Reworking a nanobody's CDR3 against a nucleotidyl transferase domain

A cysteine, followed directly by a proline, sits on a strand in the site discussed here, with helices and a proline-rich loop nearby. The target is a polymerase nucleotidyl transferase domain-containing protein from Desulfuromonadales, and the binder is a 126-residue nanobody. All structures and binding changes come from a computer model judging predicted interfaces, and none is measured.

Target sequence: MPLSAGDRALALELKERLAGLGELVEFRVFGPRLRGDEARDMDVWAVFATVDGTLQMQVDAACIAVGFENGVTLCPLISSQNEASSPDAPPIVQKIRSEGVQI

Starting nanobody: QVQLQESGGGLVQAGGSLRLSCAASERTSSIYNMGWFRQGPGKEREFAAAINWSGGSTYYADSVKGRFTISRDNDKNTVYLQMNSLKPDDTAVYYCAARTYYGYSTKFDPDYFAYWGQGTQVTVSS

The predicted pose of the binder on its target:
């Protein structure tokens, strides 16, 4: 199912905030919200060139801030570019690339 | 690449205890947490316990809370699962798993874990 206009606008707002934190390579919405479920959560996948604990903390803070402003729980999954392209990437990565909406 | 090796499984009487170990092949800053999943006969693989590599926060499935304790030794890249008060329903193959920077959330769906051990059998007899 396509994202609603409101959900796309929210995802774009989050993407813009995350792009200011690091080199953002890929950003997708995935999970139940794409399937028309009434989930209050929006799951997002953000791929950065590199990831460390500081970036993860900043992403968490951005998700809290944007989510609070919009009444949505934003659930980030973040990966480095190397992790996302690894043959050892967990199954969720392939699922996101096949089913997720690129923003 | 992280390789995980479990040990410590076996046969134990109900009410008994076992301690599982899982050694990671290398120290890596990319590991976010490690934990244990289990798969009983005819069941889907389910979360049992996990521990964050940084900060040491622990998480347990309701079915094991109060009976199982997860711990870690960062110098040895090893996590331990102390299993007490074992019940026949705890019979399963126990898998060690490791998760990298694929999220901060407390979601413990197997699809989020990049690295898996080969499993160790725990059998609890009545």
């Amino acid at each position: 199912m396509p994202l609603s206009a409101g959900d796309r606008a929210l995802a774009l707002e989050l993407k813009e905030r995350l792009a200011g934190l690091g080199e953002l390579v890929e950003f997708r919405v995935f999970g139940p919200r794409l399937r028309g479920d009434e989930a209050r959560d929006m799951d997002v996948w953000a791929v950065f060139a590199t990831v460390d604990g500081t970036l993860q903390m900043q992403v968490d803070a951005a998700c809290i801030a944007v989510g609070f402003e919009n009444g949505v729980t934003l659930c980030p999954l973040i990966s480095s570019q190397n992790e996302a392209s690894s043959p050892d990437a967990p199954p969720i990565v392939q699922k996101i690339r096949s089913e997720g909406v690129q923003i | 690449q992280v390789q995980l090796q479990e040990s410590g499984g076996g046969l134990v009487q109900a009410g008994g205890s076992l301690r599982l170990s899982c050694a990671a092949s290398e120290r890596t800053s990319s590991i976010y947490n490690m934990g244990w999943f289990r798969q009983g006969p005819g069941k889907e693989r389910e979360f049992a316990a996990a521990i964050n590599w940084s900060g040491g926060s622990t998480y347990y499935a309701d079915s094991v809370k109060g009976r199982f304790t997860i711990s870690r030794d960062n110098d040895k890249n090893t996590v331990y699962l102390q299993m007490n008060s074992l019940k026949p329903d705890d019979t399963a193959v126990y898998y060690c798993a490791a998760r990298t920077y694929y999220g901060y959330s407390t979601k413990f769906d197997p699809d989020y874990f990049a690295y898996w051990g080969q499993g160790t059998q725990v059998t609890v007899s009545s």

Numbering is sequential along each chain, with no antibody scheme. Below, residues numbered 100 and up belong to the binder's CDR3, and lower numbers belong to the target. Each mutant is built on and compared with the template, meaning the best design so far.

The first replacement is p.Tyr104His, where the tyrosine rests against the target's helical Asp60. Predicted affinity holds about steady, so the template stays. Histidine lies against Cys75 instead, while Tyr101 picks up Ser79 and Val93, apparently an even trade.

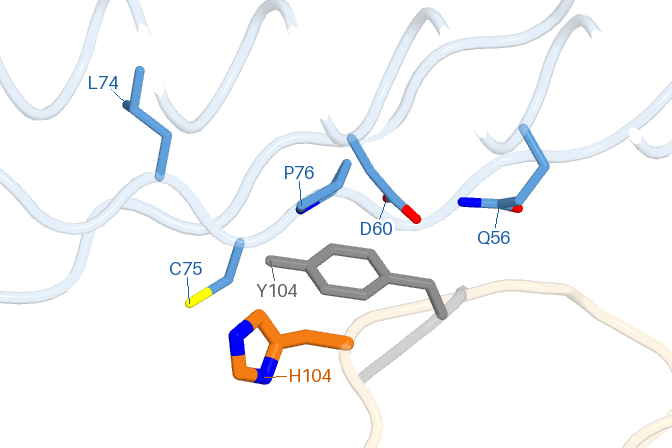
The site of p.Tyr104His near Asp60, Cys75 and Pro76, with the old side chain gray, the new one orange and target residues blue. Throughout, dashed lines are the polar contacts of just the one model drawn; a bond that most other predictions lack is treated as absent in the text.

In p.Tyr104Pro+p.Phe113Leu, the same tyrosine changes along with a phenylalanine that only grazes Pro90 and Pro91. The template is predicted to be by far the better binder, and the mutant cannot be placed reliably. Proline may constrain the loop and leucine may support it poorly, but their effects cannot be separated.

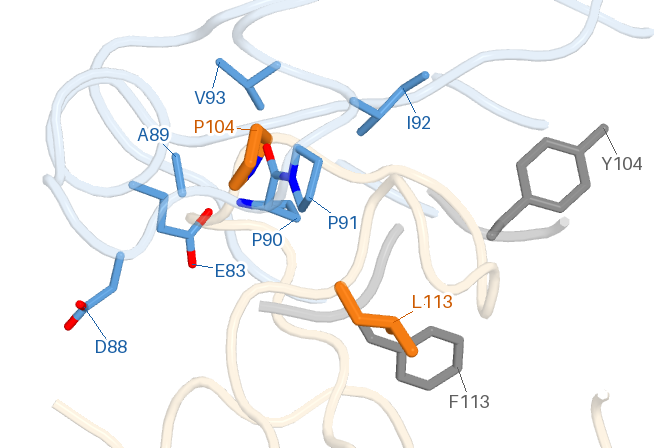
The p.Tyr104Pro+p.Phe113Leu mutant laid onto the template's pose, near Asp88, Pro90, Pro91 and Ile92.

With p.Lys107His, the binder swaps a lysine that forms a salt bridge to Asp43. The modelled complex is likely much looser, and no dependable pose emerges. Histidine is shorter and mostly neutral, so it probably cannot maintain that bridge.

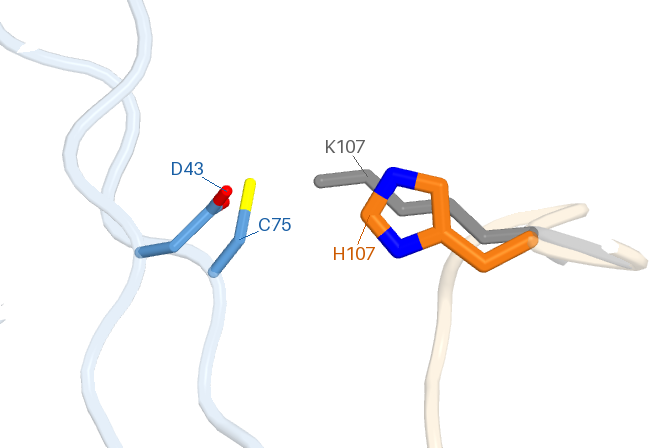
The p.Lys107His mutant overlaid on the template's pose, beside Asp43 and Cys75.

Next, p.Tyr112Asn changes a ring lying against Leu77 and Ile92. It is predicted to destabilize the complex severely, leaving the binding mode uncertain. A small polar amide seems a poor cover for these hydrophobic side chains.

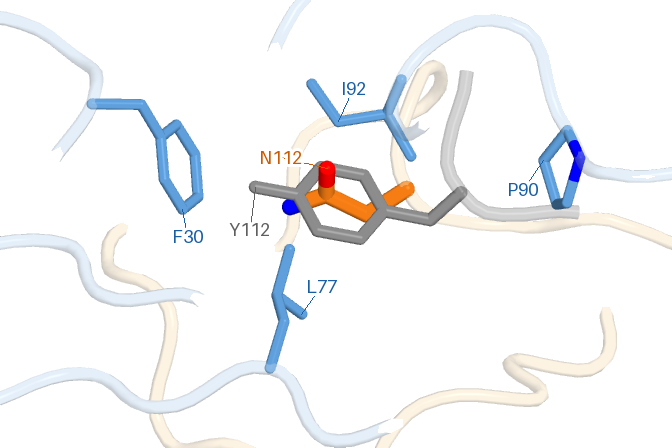
The site of p.Tyr112Asn, with Phe30, Leu77, Pro90 and Ile92.

Asp111, replaced in p.Asp111Thr, nestles against Pro91 and Ile92 and makes a backbone-to-backbone hydrogen bond with the latter. Predicted affinity falls, and the pose is unresolved. Threonine has the same backbone groups, so the lost charge or added branching is the likelier cause.

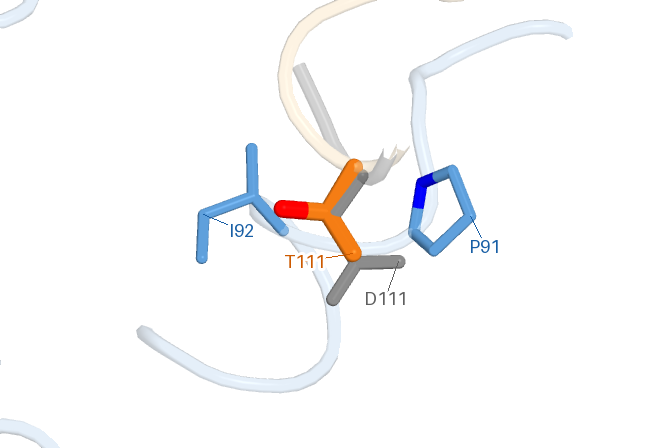
The p.Asp111Thr mutant superposed on the template's pose, by Pro91 and Ile92.

Then p.Asp111Tyr puts a ring at that same contact with Pro91 and Ile92. The template is expected to bind far better, and the mutant has no trustworthy placement. Like threonine, tyrosine lacks the charge, and its bulk may also crowd the start of the target's helix.

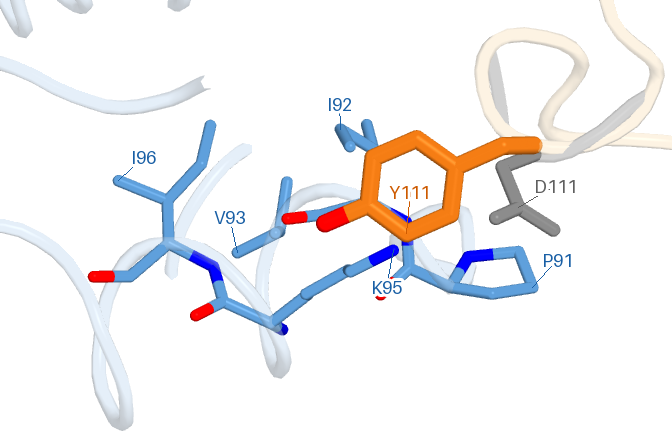
The p.Asp111Tyr mutant laid onto the template's pose, near Pro91, Ile92 and Lys95.

In p.Phe113Thr, the ring skimming Pro90 and Pro91 is replaced on its own. The computed complex is likely far looser, with no settled pose. Such light contacts don't explain this, but the phenylalanine may brace CDR3 from within.

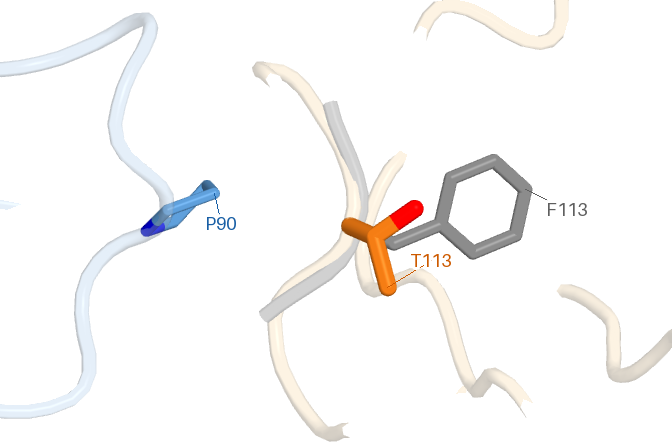
The p.Phe113Thr mutant overlaid on the template's pose, next to Pro90.

The replacement p.Tyr101Leu changes a tyrosine resting on the target's helical Glu83. It is predicted to stabilize the complex greatly, and this mutant becomes the template. Leucine settles against Leu77 and Pro90, a good match for an aliphatic side chain. Tyr102 now meets Ile78, Tyr104 makes a backbone hydrogen bond with Pro76, and Tyr115 hydrogen-bonds to Asp88. The smaller residue probably lets the loop seat along the target's strand.

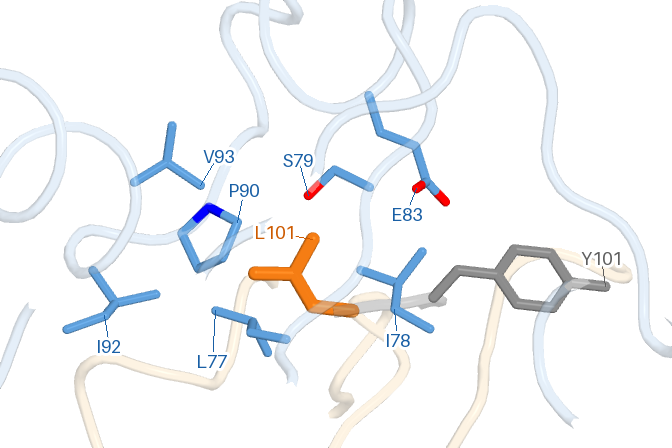
The site of p.Tyr101Leu, with Leu77, Ser79, Glu83 and Pro90.

On this template, p.Tyr112Gln alters the ring covering Leu77 and Ile92. Predicted affinity drops sharply. Glutamine reaches Leu77 but loses Ile92, and a new salt bridge from Lys107 to Asp41 does not make up the difference. Again, an amide seems to cover too little hydrophobic surface.

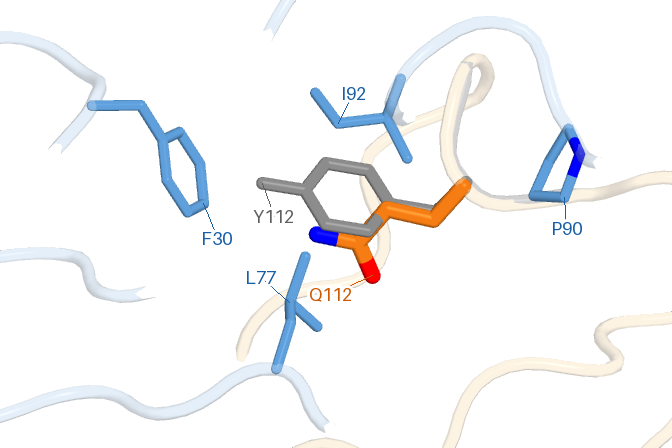
The site of p.Tyr112Gln among Phe30, Leu77, Pro90 and Ile92.

Next comes p.Tyr102Gln. The tyrosine, which began near Leu77, Ser79, Glu83, Pro90 and Val93, now lies against Gln56, Asp60 and Ile78, hydrogen-bonding to Asp60 and, backbone to backbone, to Ile78. The template remains the better predicted binder. Glutamine keeps the Ile78 interactions but loses Gln56 and Asp60, suggesting that the ring and hydroxyl are needed to span strand and helix.

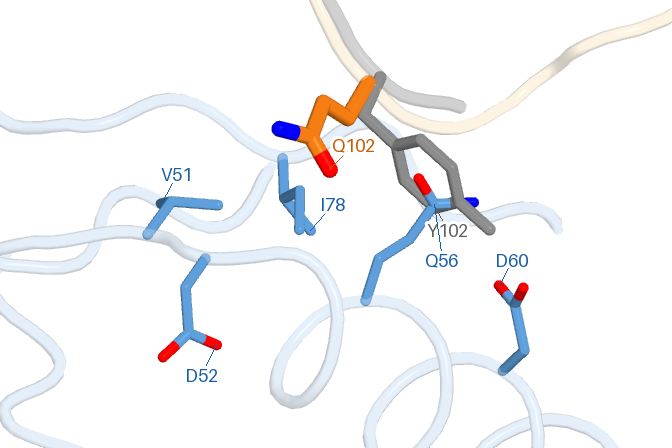
The site of p.Tyr102Gln, with Gln56, Asp60 and Ile78.

Now p.Tyr104His returns, with the tyrosine touching Cys75 and backbone-bonded to Pro76. The modelled complex is likely tighter, and the mutant becomes the template. Histidine only brushes Pro76, Thr100 gains a hydrogen bond to Glu83, and Tyr115 loses its bond to Asp88. These contacts hardly explain the gain, though a smaller ring may suit the reseated loop. A replacement that made no difference earlier can matter once a neighbor changes.

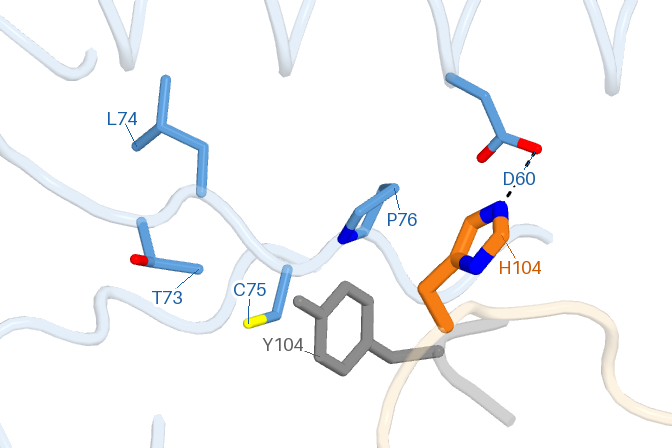
The site of p.Tyr104His on the Leu101 template, near Thr73, Cys75 and Pro76.

In p.Thr100Lys+p.Gly103Ala, the threonine bonded to Glu83 changes together with a glycine lightly touching Pro76 and Leu77. The pair is predicted to stabilize the complex, and both are carried forward. Lysine finds no lasting partner and alanine's contact stays light, but Leu101 gains Ser79, and Lys107 bridges to Asp41 and Asp43. Alanine might stiffen the loop, or lysine might complement an acidic site, but neither can be credited alone.

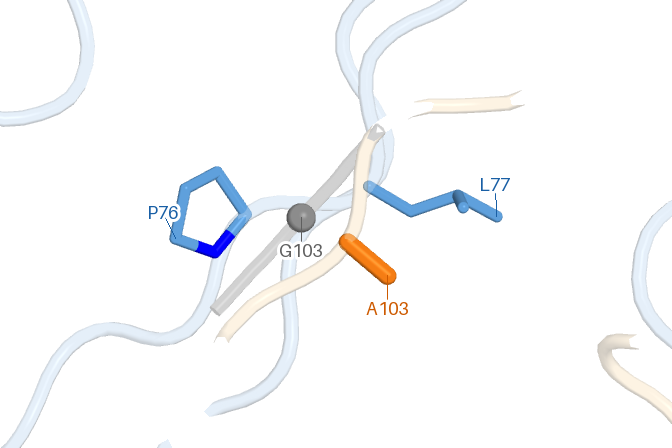
The p.Gly103Ala half of the pair, beside Pro76 and Leu77.

With p.Tyr112Trp, a larger ring replaces the tyrosine, which now touches Phe30, Leu77 and Ile92. Computed affinity falls steeply. Tryptophan has the same partners, so the contacts give no explanation. The patch may simply fit tyrosine's size and shape.

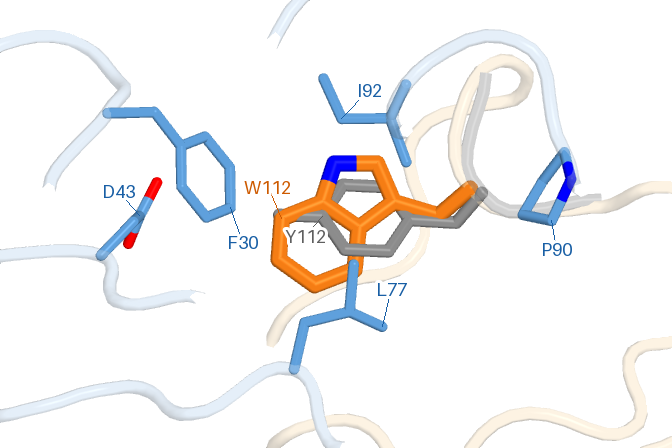
The site of p.Tyr112Trp, with Phe30, Leu77 and Ile92.

The reversion p.His104Tyr replaces a histidine that in this template lies against Cys75 and Pro76, backbone-bonded to the proline. The template is predicted to be much the better binder. Tyrosine merely grazes Pro76, without the hydrogen bond, which suggests the larger ring no longer fits in this loop arrangement.

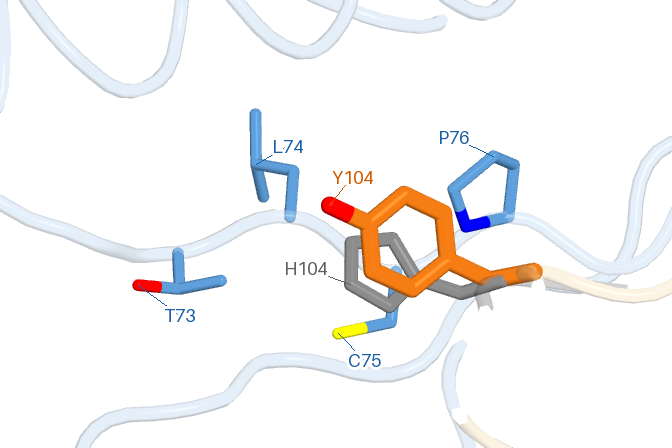
The site of p.His104Tyr, along Thr73, Leu74, Cys75 and Pro76.

In p.Asp111Val, the outgoing aspartate has its Pro91 and Ile92 interactions plus, by now, a salt bridge to Lys95. The predicted complex is likely much looser, and its pose is unclear. All the substitutes tried here remove a negative charge, which probably suits both Lys95 and the partial positive charge at the start of the helix.

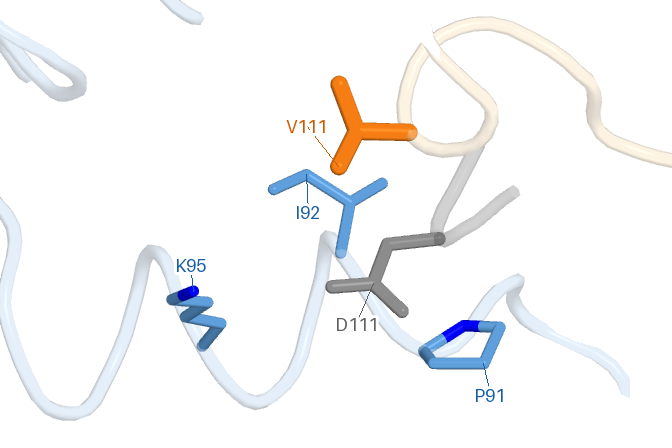
The site of p.Asp111Val, with Pro91, Ile92 and Lys95.

Then p.Phe113Met puts a flexible hydrophobic chain in place of the ring at the edge of Pro90 and Pro91. It is predicted to destabilize the complex strongly. Methionine touches the prolines just as faintly, but Lys107 loses Asp41 and Cys75, and Ala114 loses Pro90. These indirect losses fit the idea that the phenylalanine holds the loop in shape.

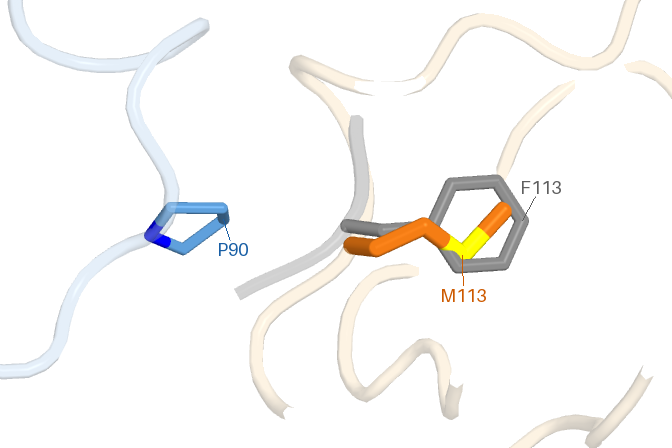
The site of p.Phe113Met, next to Pro90.

With p.Tyr112Lys, a charged chain replaces the ring on Phe30, Leu77 and Ile92. Predicted affinity plunges, and the mutant cannot be positioned with confidence. Lysine offers no flat face, and its charge is probably costly on this hydrophobic patch.

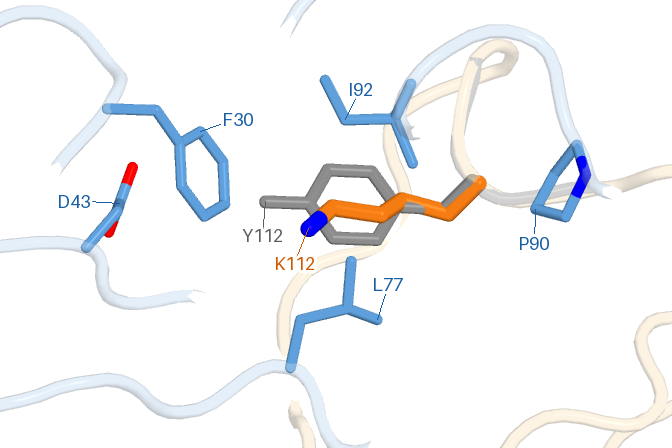
The p.Tyr112Lys mutant superposed on the template's pose, near Phe30, Asp43, Leu77 and Ile92.

In p.Tyr102Glu+p.Tyr112Trp, one tyrosine touches Gln56 and hydrogen-bonds to Asp60 and the Ile78 backbone, while the other covers Phe30, Leu77 and Ile92. The template is expected to bind far better. Glutamate touches and hydrogen-bonds to Gln56 only, and tryptophan keeps the tyrosine's partners. Leu101 loses Glu83, and His104 loses its bond to Pro76. Asp60 may repel the glutamate, but tryptophan alone already carries a large predicted penalty, so glutamate's share is unknown.

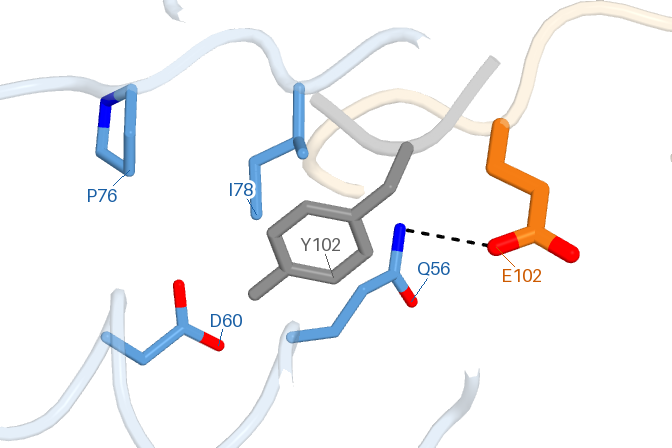
The p.Tyr102Glu half of the pair, with Gln56, Asp60, Pro76 and Ile78.

The best design overall carries p.Thr100Lys+p.Tyr101Leu+p.Gly103Ala+p.Tyr104His. It is predicted to bind far better than the starting nanobody, with a confidently modelled interface.

Final sequence: QVQLQESGGGLVQAGGSLRLSCAASERTSSIYNMGWFRQGPGKEREFAAAINWSGGSTYYADSVKGRFTISRDNDKNTVYLQMNSLKPDDTAVYYCAARKLYAHSTKFDPDYFAYWGQGTQVTVSS

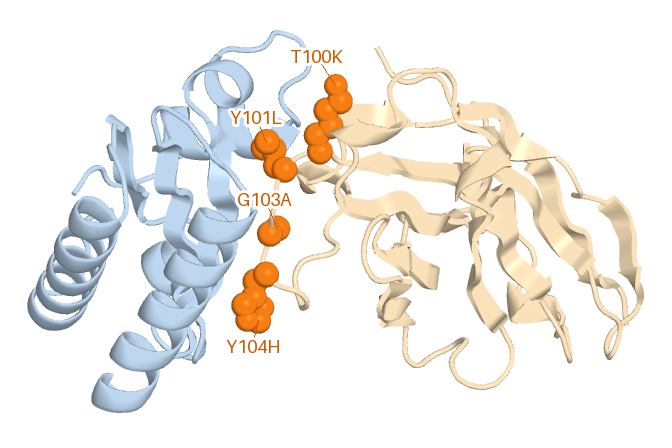
The whole final complex, with the target pale blue, the binder pale orange and side chains that differ from the start as orange spheres.

For this target, the predictions favor a CDR3 lying along the strand from Cys75 to Ser79, with backbone hydrogen bonds from binder positions 102 and 104. They favor leucine at 101 against Leu77 and Pro90, tyrosine at 102 reaching Gln56 and Asp60, and, once Leu101 is present, histidine at 104. Lys100 and Ala103 are supported only as a pair.

They also favor keeping Lys107 opposite Asp41 and Asp43, Asp111 by Ile92 and Lys95, Tyr112 on Phe30, Leu77 and Ile92, and Phe113 as a probable brace. Ala114 and Tyr115 meet Pro90 and Asp88 but are untested. The predictions argue against removing the charge at 107 or 111, against amides, lysine or a larger ring at 112, and against replacing the ring at 102 or 113, even though Phe113 hardly touches the target.